# Stepwise substitutions in a minibinder against a cyclic nucleotide-binding domain-containing protein

Target, a cyclic nucleotide-binding domain-containing protein: MSYRLLCSSLLIFGFSTYALATETNNTIESQFKAALLCKVDPIDGRDAKVVKQLSEQNITVKNLEEDGLINLEYHFAKPLEIMNTTVSQIKYQGDSGSYFYAIAKGDIDTFAKSMAATPIPADLKEEMSWGDIGQYYQYTAPVTEENPFPSIILIGRDKNVKSDEFYFGCEEFDG

Starting binder: MTLKEAVEKLSFPQLVRVWELINIEAAFSSLEKQRAVSQFKKELKKPNPDIDKLVEILEKYQEASGSNSAYRFAVKLA

Co-folded model of the target and the binder:
Amino acid sequence: MSYRLLCSSLLIFGFSTYALATETNNTIESQFKAALLCKVDPIDGRDAKVVKQLSEQNITVKNLEEDGLINLEYHFAKPLEIMNTTVSQIKYQGDSGSYFYAIAKGDIDTFAKSMAATPIPADLKEEMSWGDIGQYYQYTAPVTEENPFPSIILIGRDKNVKSDEFYFGCEEFDG
Amino acid sequence: MTLKEAVEKLSFPQLVRVWELINIEAAFSSLEKQRAVSQFKKELKKPNPDIDKLVEILEKYQEASGSNSAYRFAVKLA
């Protein structure tokens, strides 16, 4: 049975691109910030040219690749400033780059509010097999017939981060 | 109801919802969970997704997570 299209009454509207007046700066910092917010693909720290460029900006790449999965850490000697947080480490993990996220210092609730992120419902959190990871989320791209898989910003924390730290970043940016 | 029976009842949008839930659950987590999430999406993107393959991937996801969350997600939607 070929049923792949009958449920396509998706709401394909309403989430227009927000034209932020923010001028795109071609700095490496602006590219990291944009990638964390699902605006562009992650900087590929597997590329030797990229590693060299990052090193010139005092950004160290650790390639922890395991079993062909992407597993990179970007360490910022000079922390990035993003919406009232500071970020000294970004992780790029997954198969084809599914997760690009920061370890941020700042207030998680203030950050989530500035993002207009939605709290994950308590009953959904009860069903998930993790603690406080993923406390907020935001869809960042409209669902279309050609791409029914939304990109999502997740914001959360667990016991492994310091009390003034939390995770945030983009999951699923490969269509 | 078995995982297979639940998955067999799900429409394509419901299968995408299962992907979304495990994708959220796997965030900031182990690479093995994230691999299974990626594999689930790749299978769903095929013209004719194989139900047995989808079930196998969800079993791998649960094995990596040490939980039956994918089962609970599928059953709730079925």

All structures and outcomes were predicted by computation and assessed at the binding interface; none was measured.

## 1. F12L, E32H and V37K

In the starting design, the initial template, Phe12 rested on target Pro148, Val37 grazed target Tyr99, and Glu32 had no stable partner. Against the template, the variant was at a disadvantage in predicted binding. Lys37 paired with target Glu171, but binder Asn23 lost its hydrogen bond there. His32 only brushed the target and Leu12 lost contact, which may have outweighed the new salt bridge.

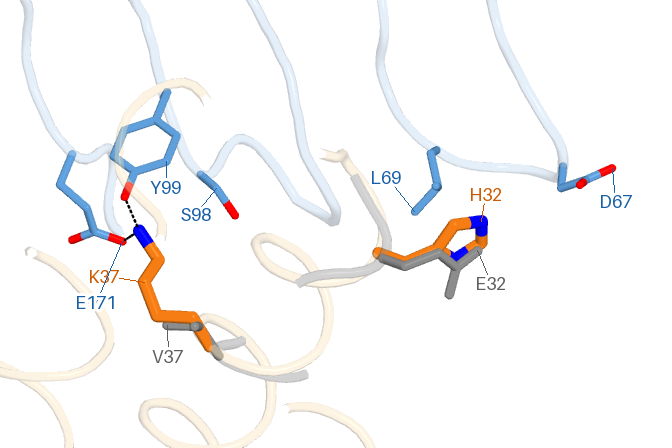
V37K and E32H near target Leu69, Tyr99 and Glu171, with old side chains gray, new ones orange and target residues blue. Throughout, dashed lines are the polar contacts of just the one model drawn; the text counts only contacts that most of the models share.

## 2. E32P and K76E

Binder Glu32 lacked steady contacts, while Lys76 formed a salt bridge with target Glu127. These substitutions did not appreciably change predicted binding. Pro32 remained unengaged, and Glu76 put a negative charge beside Glu127. Tolerance of this reversal suggested that the salt bridge contributed little.

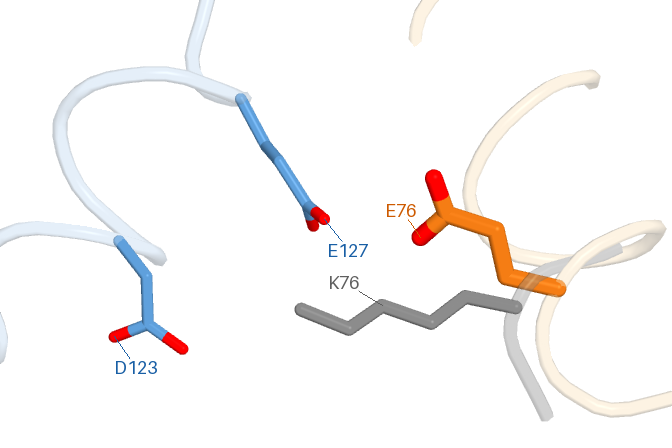
K76E near target Asp123 and Glu127.

## 3. N23V and R72K

Binder Asn23, in helix 2, hydrogen-bonded to target Tyr99 and Glu171, and Arg72 to the backbone of target Glu127. The predicted effect on binding was favorable, and the variant became the template. Val23 packed against Glu171 and bonded to Tyr99 through its backbone, while Lys72 barely reached Glu127. Binder Arg17 gained contacts with target Asp123 and Leu124. Valine may have been cheaper to bury than a polar amide, although neither substitution was tested alone.

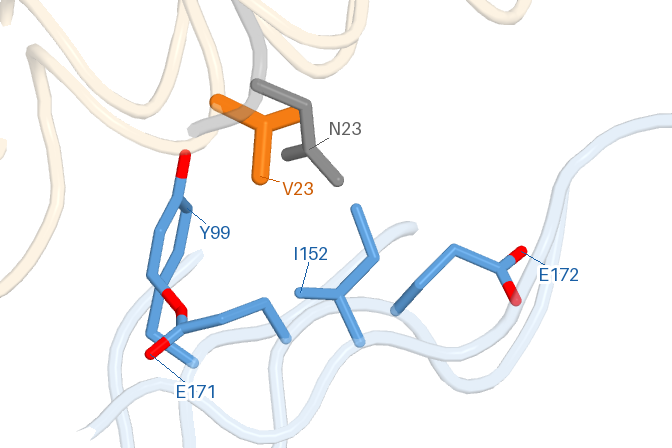
N23V near target Tyr99, Ile152 and Glu171.

## 4. E25A, L44I and F73W

Binder Glu25 hydrogen-bonded to the backbone of target Ser129, Leu44 touched target Phe149, and Phe73 lay against target Asp123, Leu124 and Glu127. Modelled binding worsened with these substitutions. Ile44 kept its contact, but Trp73 lost Asp123 and Ala25 could not supply the side-chain hydrogen bond. Either loss could have contributed.

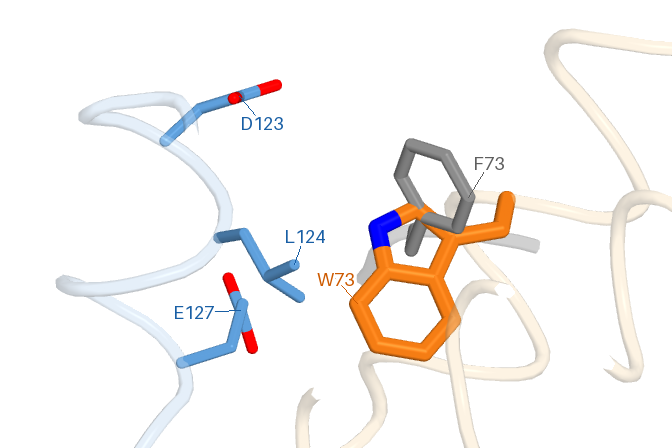
F73W near target Asp123, Leu124 and Glu127.

## 5. E25Q and L44I

Binder Glu25 bonded to target Ser129 and leaned on Trp130, while Leu44 met target Phe149. In the predicted comparison, the advantage went to the template. Gln25 packed against target Met128 without the hydrogen bond, suggesting that a carboxylate suited this backbone site better. However, L44I also featured in step 4, and its helix-disfavoring branching could have been responsible.

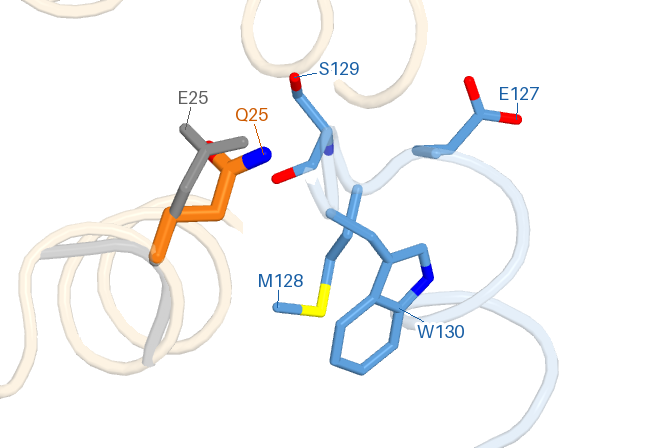
E25Q near target Met128, Ser129 and Trp130.

## 6. F12Y, L21E and A26Y

Binder Phe12 covered target Pro148 and Phe149, Leu21 lay on target Leu124 and Met128, and Ala26 grazed target Tyr99. The substitutions greatly weakened predicted binding. Tyr26 reached target Trp130, but Tyr12 lost Phe149 and Glu21 scarcely touched Leu124. Placing a charge against a nonpolar patch was a plausible cause.

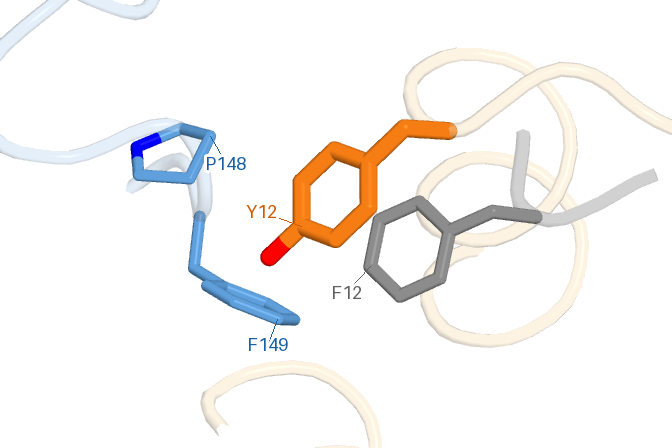
F12Y near target Pro148 and Phe149.

## 7. I22L, S29N and K42R

Binder Ile22 and Ser29 made only glancing contacts, while Lys42 paired with target Asp95 and hydrogen-bonded to Ser96. The computed effect on binding was about neutral, and the template was kept. Leu22 and Asn29 remained marginal. Arg42 lost the Ser96 bond but kept the salt bridge, suggesting that either positive side chain could serve.

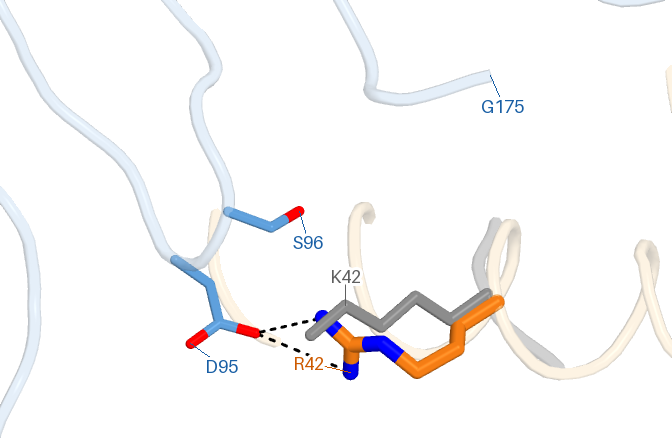
K42R near target Asp95 and Ser96.

## 8. A26I and F73N

Binder Ala26 barely reached target Tyr99, and Phe73, in helix 5, covered target Asp123, Leu124 and Glu127. Predicted binding worsened sharply. Ile26 packed against Tyr99, but Asn73 kept only a faint contact with Leu124. The small polar amide probably could not replace the ring's broad surface against this target helix.

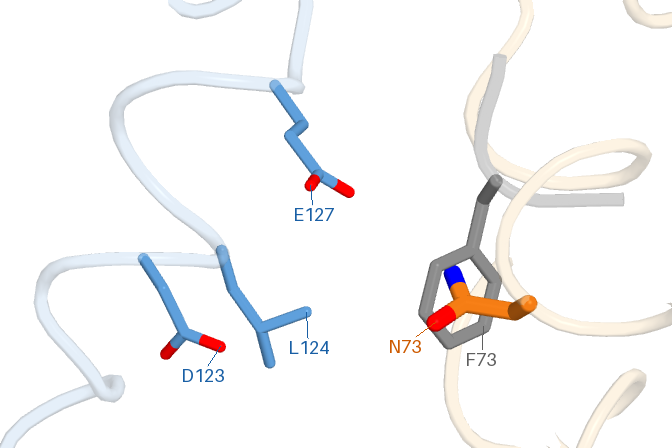
F73N near target Asp123, Leu124 and Glu127.

## 9. I24L, S29V and L44P

Binder Ile24 sat against target Ile120 and Met128, Ser29 skimmed target Gln93 and Tyr101, and Leu44 touched target Phe149. The template held a large predicted advantage over this variant. Leu24 exchanged Ile120 for target Gln138, and Val29 disengaged. Pro44 still touched Phe149, but proline may have distorted helix 3, where binder Lys42 lost its salt bridge.

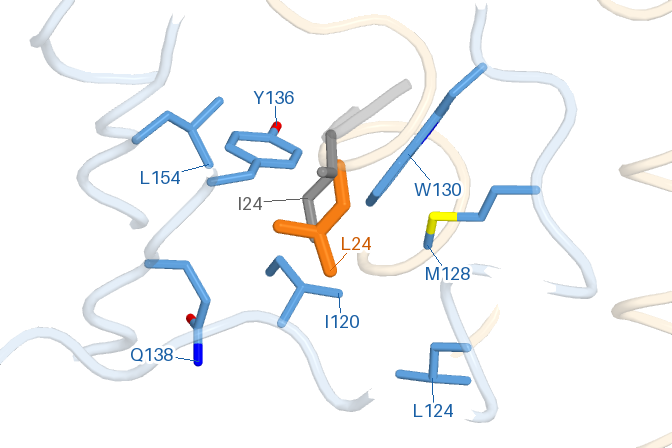
I24L near target Ile120, Met128 and Gln138.

## 10. A27M, L31V and R35Y

Binder Ala27 touched target Tyr99, Leu31 met target Leu69 and Asn71, and Arg35 also lay on Leu69. These substitutions helped predicted binding and were carried into the template. Met27 extended across the target's strands to Leu154, Gly169 and Cys170, while Val31 added target Gln93 and Tyr35 added target Asp95. Methionine probably filled space left open by alanine, although all three substitutions gained contacts.

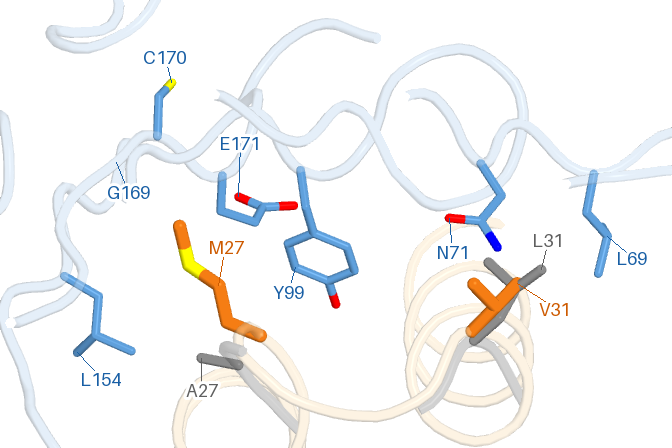
A27M and L31V near target Leu69, Asn71, Tyr99, Leu154 and Cys170.

## 11. S29R, V31F and K76R

Binder Ser29 was marginal, Val31 contacted target Leu69, Asn71 and Gln93, and Lys76 paired with target Glu126 and Glu127. The modelled effect on binding was strongly unfavorable. Arg29 reached target Trp130, Tyr136 and Asp158, Phe31 kept valine's partners, and Arg76 exchanged Glu126 for target Asp123. Binder Arg17 and Glu20 lost contacts, but the contacts did not clearly explain so large a decline.

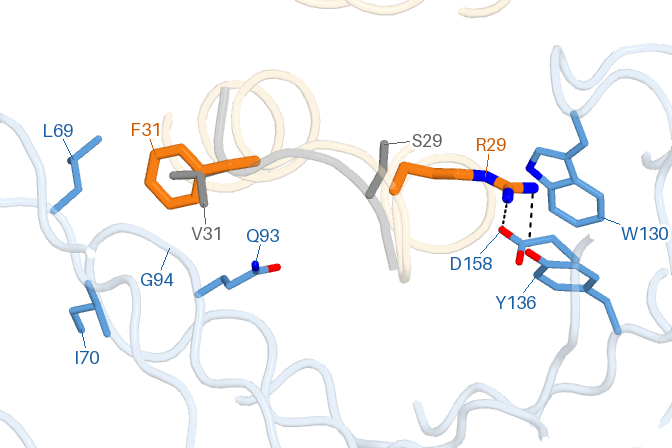
V31F and S29R near target Leu69, Gln93, Trp130 and Asp158.

## 12. L21I, E25M and S69K

Binder Leu21, Glu25 and Ser69 all touched target Met128, and Glu25 also bonded to the target backbone at Ser129. Computed binding became much worse. Ile21 kept only target Leu124, Met25 lost the hydrogen bond and most of its packing, and Lys69 turned to target Glu127. Uncovering the hydrophobic Met128 was a likely cost.

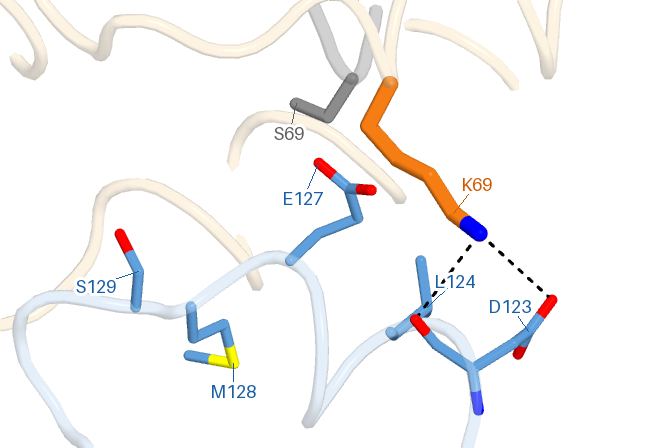
S69K near target Glu127 and Met128.

## 13. E25A, M27Q and K45E

Binder Glu25 bonded to target Ser129, Met27 spanned target Tyr99, Leu154, Gly169 and Cys170, and Lys45 lay on target Phe149. The predicted comparison heavily favored the template. The binder shifted on the target: Gln27 moved to target Met128 and Tyr136, Ala25 lost the hydrogen bond, and Glu45 stayed on Phe149. Glutamine may have been too polar for methionine's site.

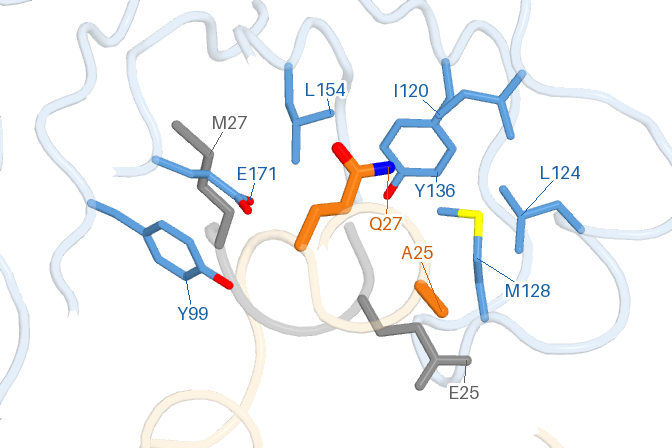
M27Q and E25A near target Tyr99, Met128, Tyr136 and Leu154.

## 14. Q34V, S69Y and K76W

Binder Gln34 hydrogen-bonded to target Gln93 and touched Tyr99, Ser69 met target Met128, and Lys76 paired with target Glu126 and Glu127. The substitutions hurt predicted binding severely. Val34 kept only Tyr99, Tyr69 bonded to the Met128 backbone, and Trp76 traded the salt bridges for target Leu124. Since position 76 had tolerated charge reversal, the lost Gln93 bond or the added bulk seemed likelier causes.

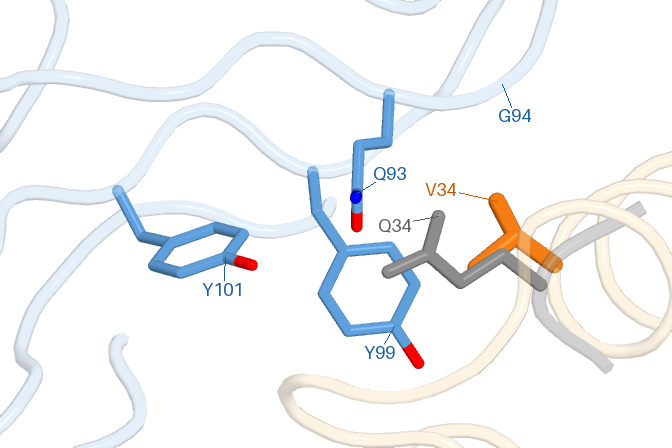
Q34V near target Gln93 and Tyr99.

## 15. W19K, L21F and Y35G

Binder Trp19 covered target Phe149, Pro150, Ile152 and Glu171. Leu21 lay on target Leu124 and Met128, and Tyr35 on target Leu69 and Asp95. The net predicted effect was roughly neutral, and the template stayed. Lys19 kept Phe149 and bonded to the backbone of target Pro148, while Phe21 added target Glu127. These gains may have offset the packing lost with Lys19 and Gly35.

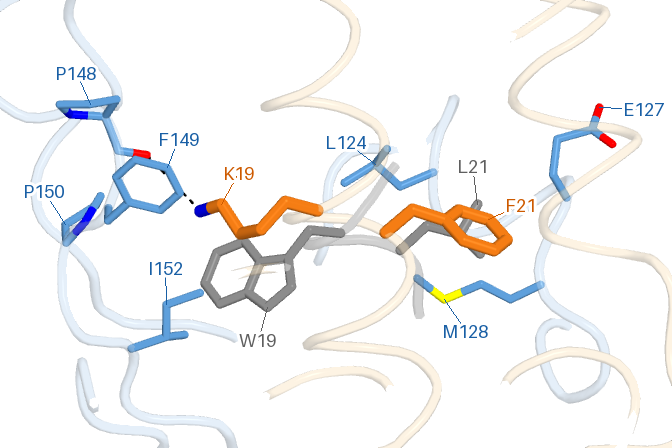
W19K and L21F near target Leu124, Met128, Pro148 and Phe149.

## 16. M27F and Y35R

Binder Met27 lay across target Tyr99, Leu154, Gly169 and Cys170, while Tyr35 touched target Leu69 and Asp95. Predicted binding worsened with this pair. Phe27 kept methionine's partners and took on target Glu171, which binder Trp19 lost. Arg35 bonded to the backbone of target Asp67, but it and binder Gln39 no longer engaged Asp95. These exchanges offered no clear explanation.

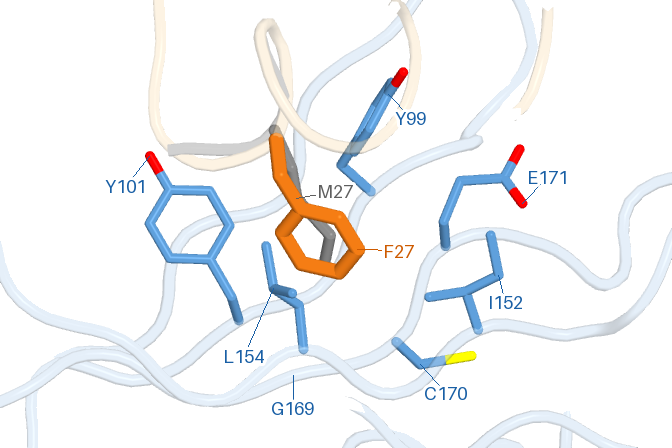
M27F near target Tyr99, Leu154, Cys170 and Glu171.

## 17. W19L, E20T and S38Y

Binder Trp19 packed broadly around target Phe149, Glu20 touched target Leu124 and bonded to Gln138, and Ser38 bonded to target Asp95. Against the template, the variant was at a large predicted disadvantage. Leu19 kept only Phe149, Thr20 switched to target Tyr139, and Tyr38 packed against Asp95 and target Phe173 without the hydrogen bond. Because tryptophan had been replaceable in step 15, the losses probably acted together.

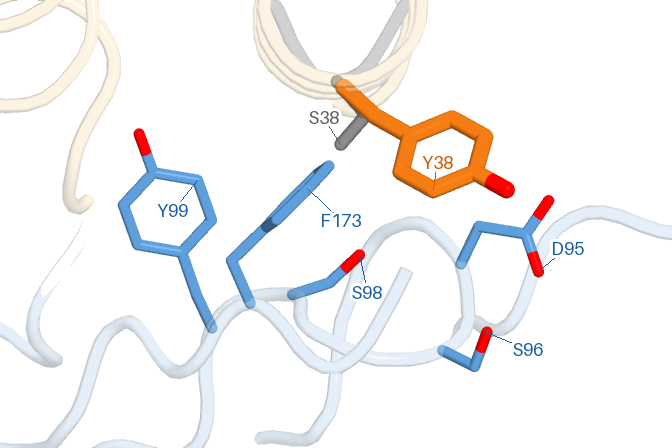
S38Y near target Asp95 and Phe173.

## 18. M27F, Q34K and Y35R

Binder Met27 lay on the target's strands, Gln34 engaged target Gln93 and Tyr99, and Tyr35 touched target Leu69 and Asp95. The substitutions strengthened predicted binding and were adopted. Lys34 kept the Gln93 hydrogen bond and added target Gly94, Phe27 reached target Tyr101 and Glu171, and Arg35 bonded to the target backbone at Asp67. Only Q34K distinguished this variant from step 16, so it accounted for the reversal in this background. Lysine's reach and positive charge may have suited this acidic region.

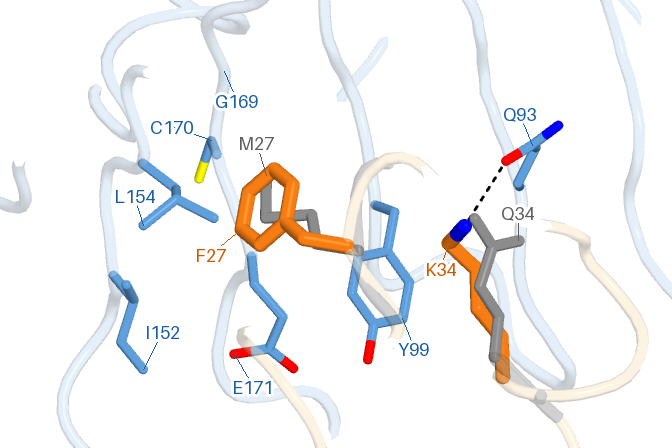
M27F and Q34K near target Gln93, Tyr99, Leu154 and Glu171.

## Final design and target preferences

Step 18 gave the best design, with a confidently modelled interface and much better predicted binding than the start. Its net substitutions were N23V, A27F, L31V, Q34K and R72K.

Final binder: MTLKEAVEKLSFPQLVRVWELIVIEAFFSSVEKKRAVSQFKKELKKPNPDIDKLVEILEKYQEASGSNSAYKFAVKLA

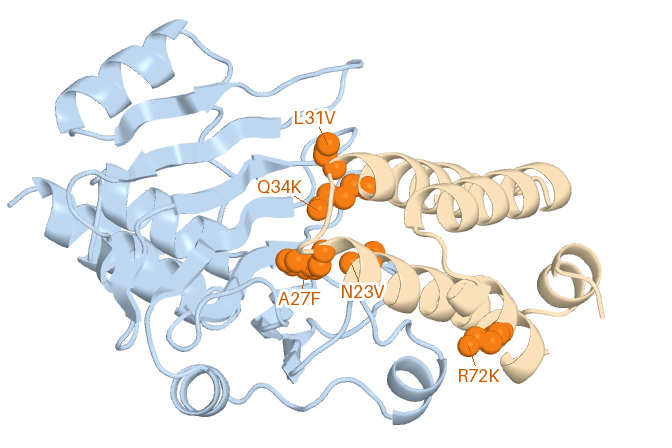
The final complex, with the target pale blue, the binder pale orange and side chains that differ from the start as orange spheres.

The predictions favored a hydrophobic center, with binder Val23, Ile24, Phe27 and the unaltered Phe28 covering the target surface around Tyr99, Tyr101, Tyr136 and Leu154. Position 27 suited a large nonpolar side chain: methionine, or phenylalanine when accompanied by Lys34. Binder Val31 packed beside target Leu69, Lys34 bonded to target Gln93, and a positive residue at 42 paired with target Asp95.

On the flanks, the predictions favored leucine or phenylalanine at binder position 21 against target Leu124 and Met128, Phe73 against the same target helix, and Phe12 against target Pro148 and Phe149. Every variant that replaced binder Glu25, and so lost its bond to the target backbone, fared worse.

The predictions argued against polar residues at binder positions 21, 27 and 73, bulky ones at 69, and proline at 44, although each was tested only alongside other substitutions. Extra salt bridges at the edges did not reliably improve predicted binding.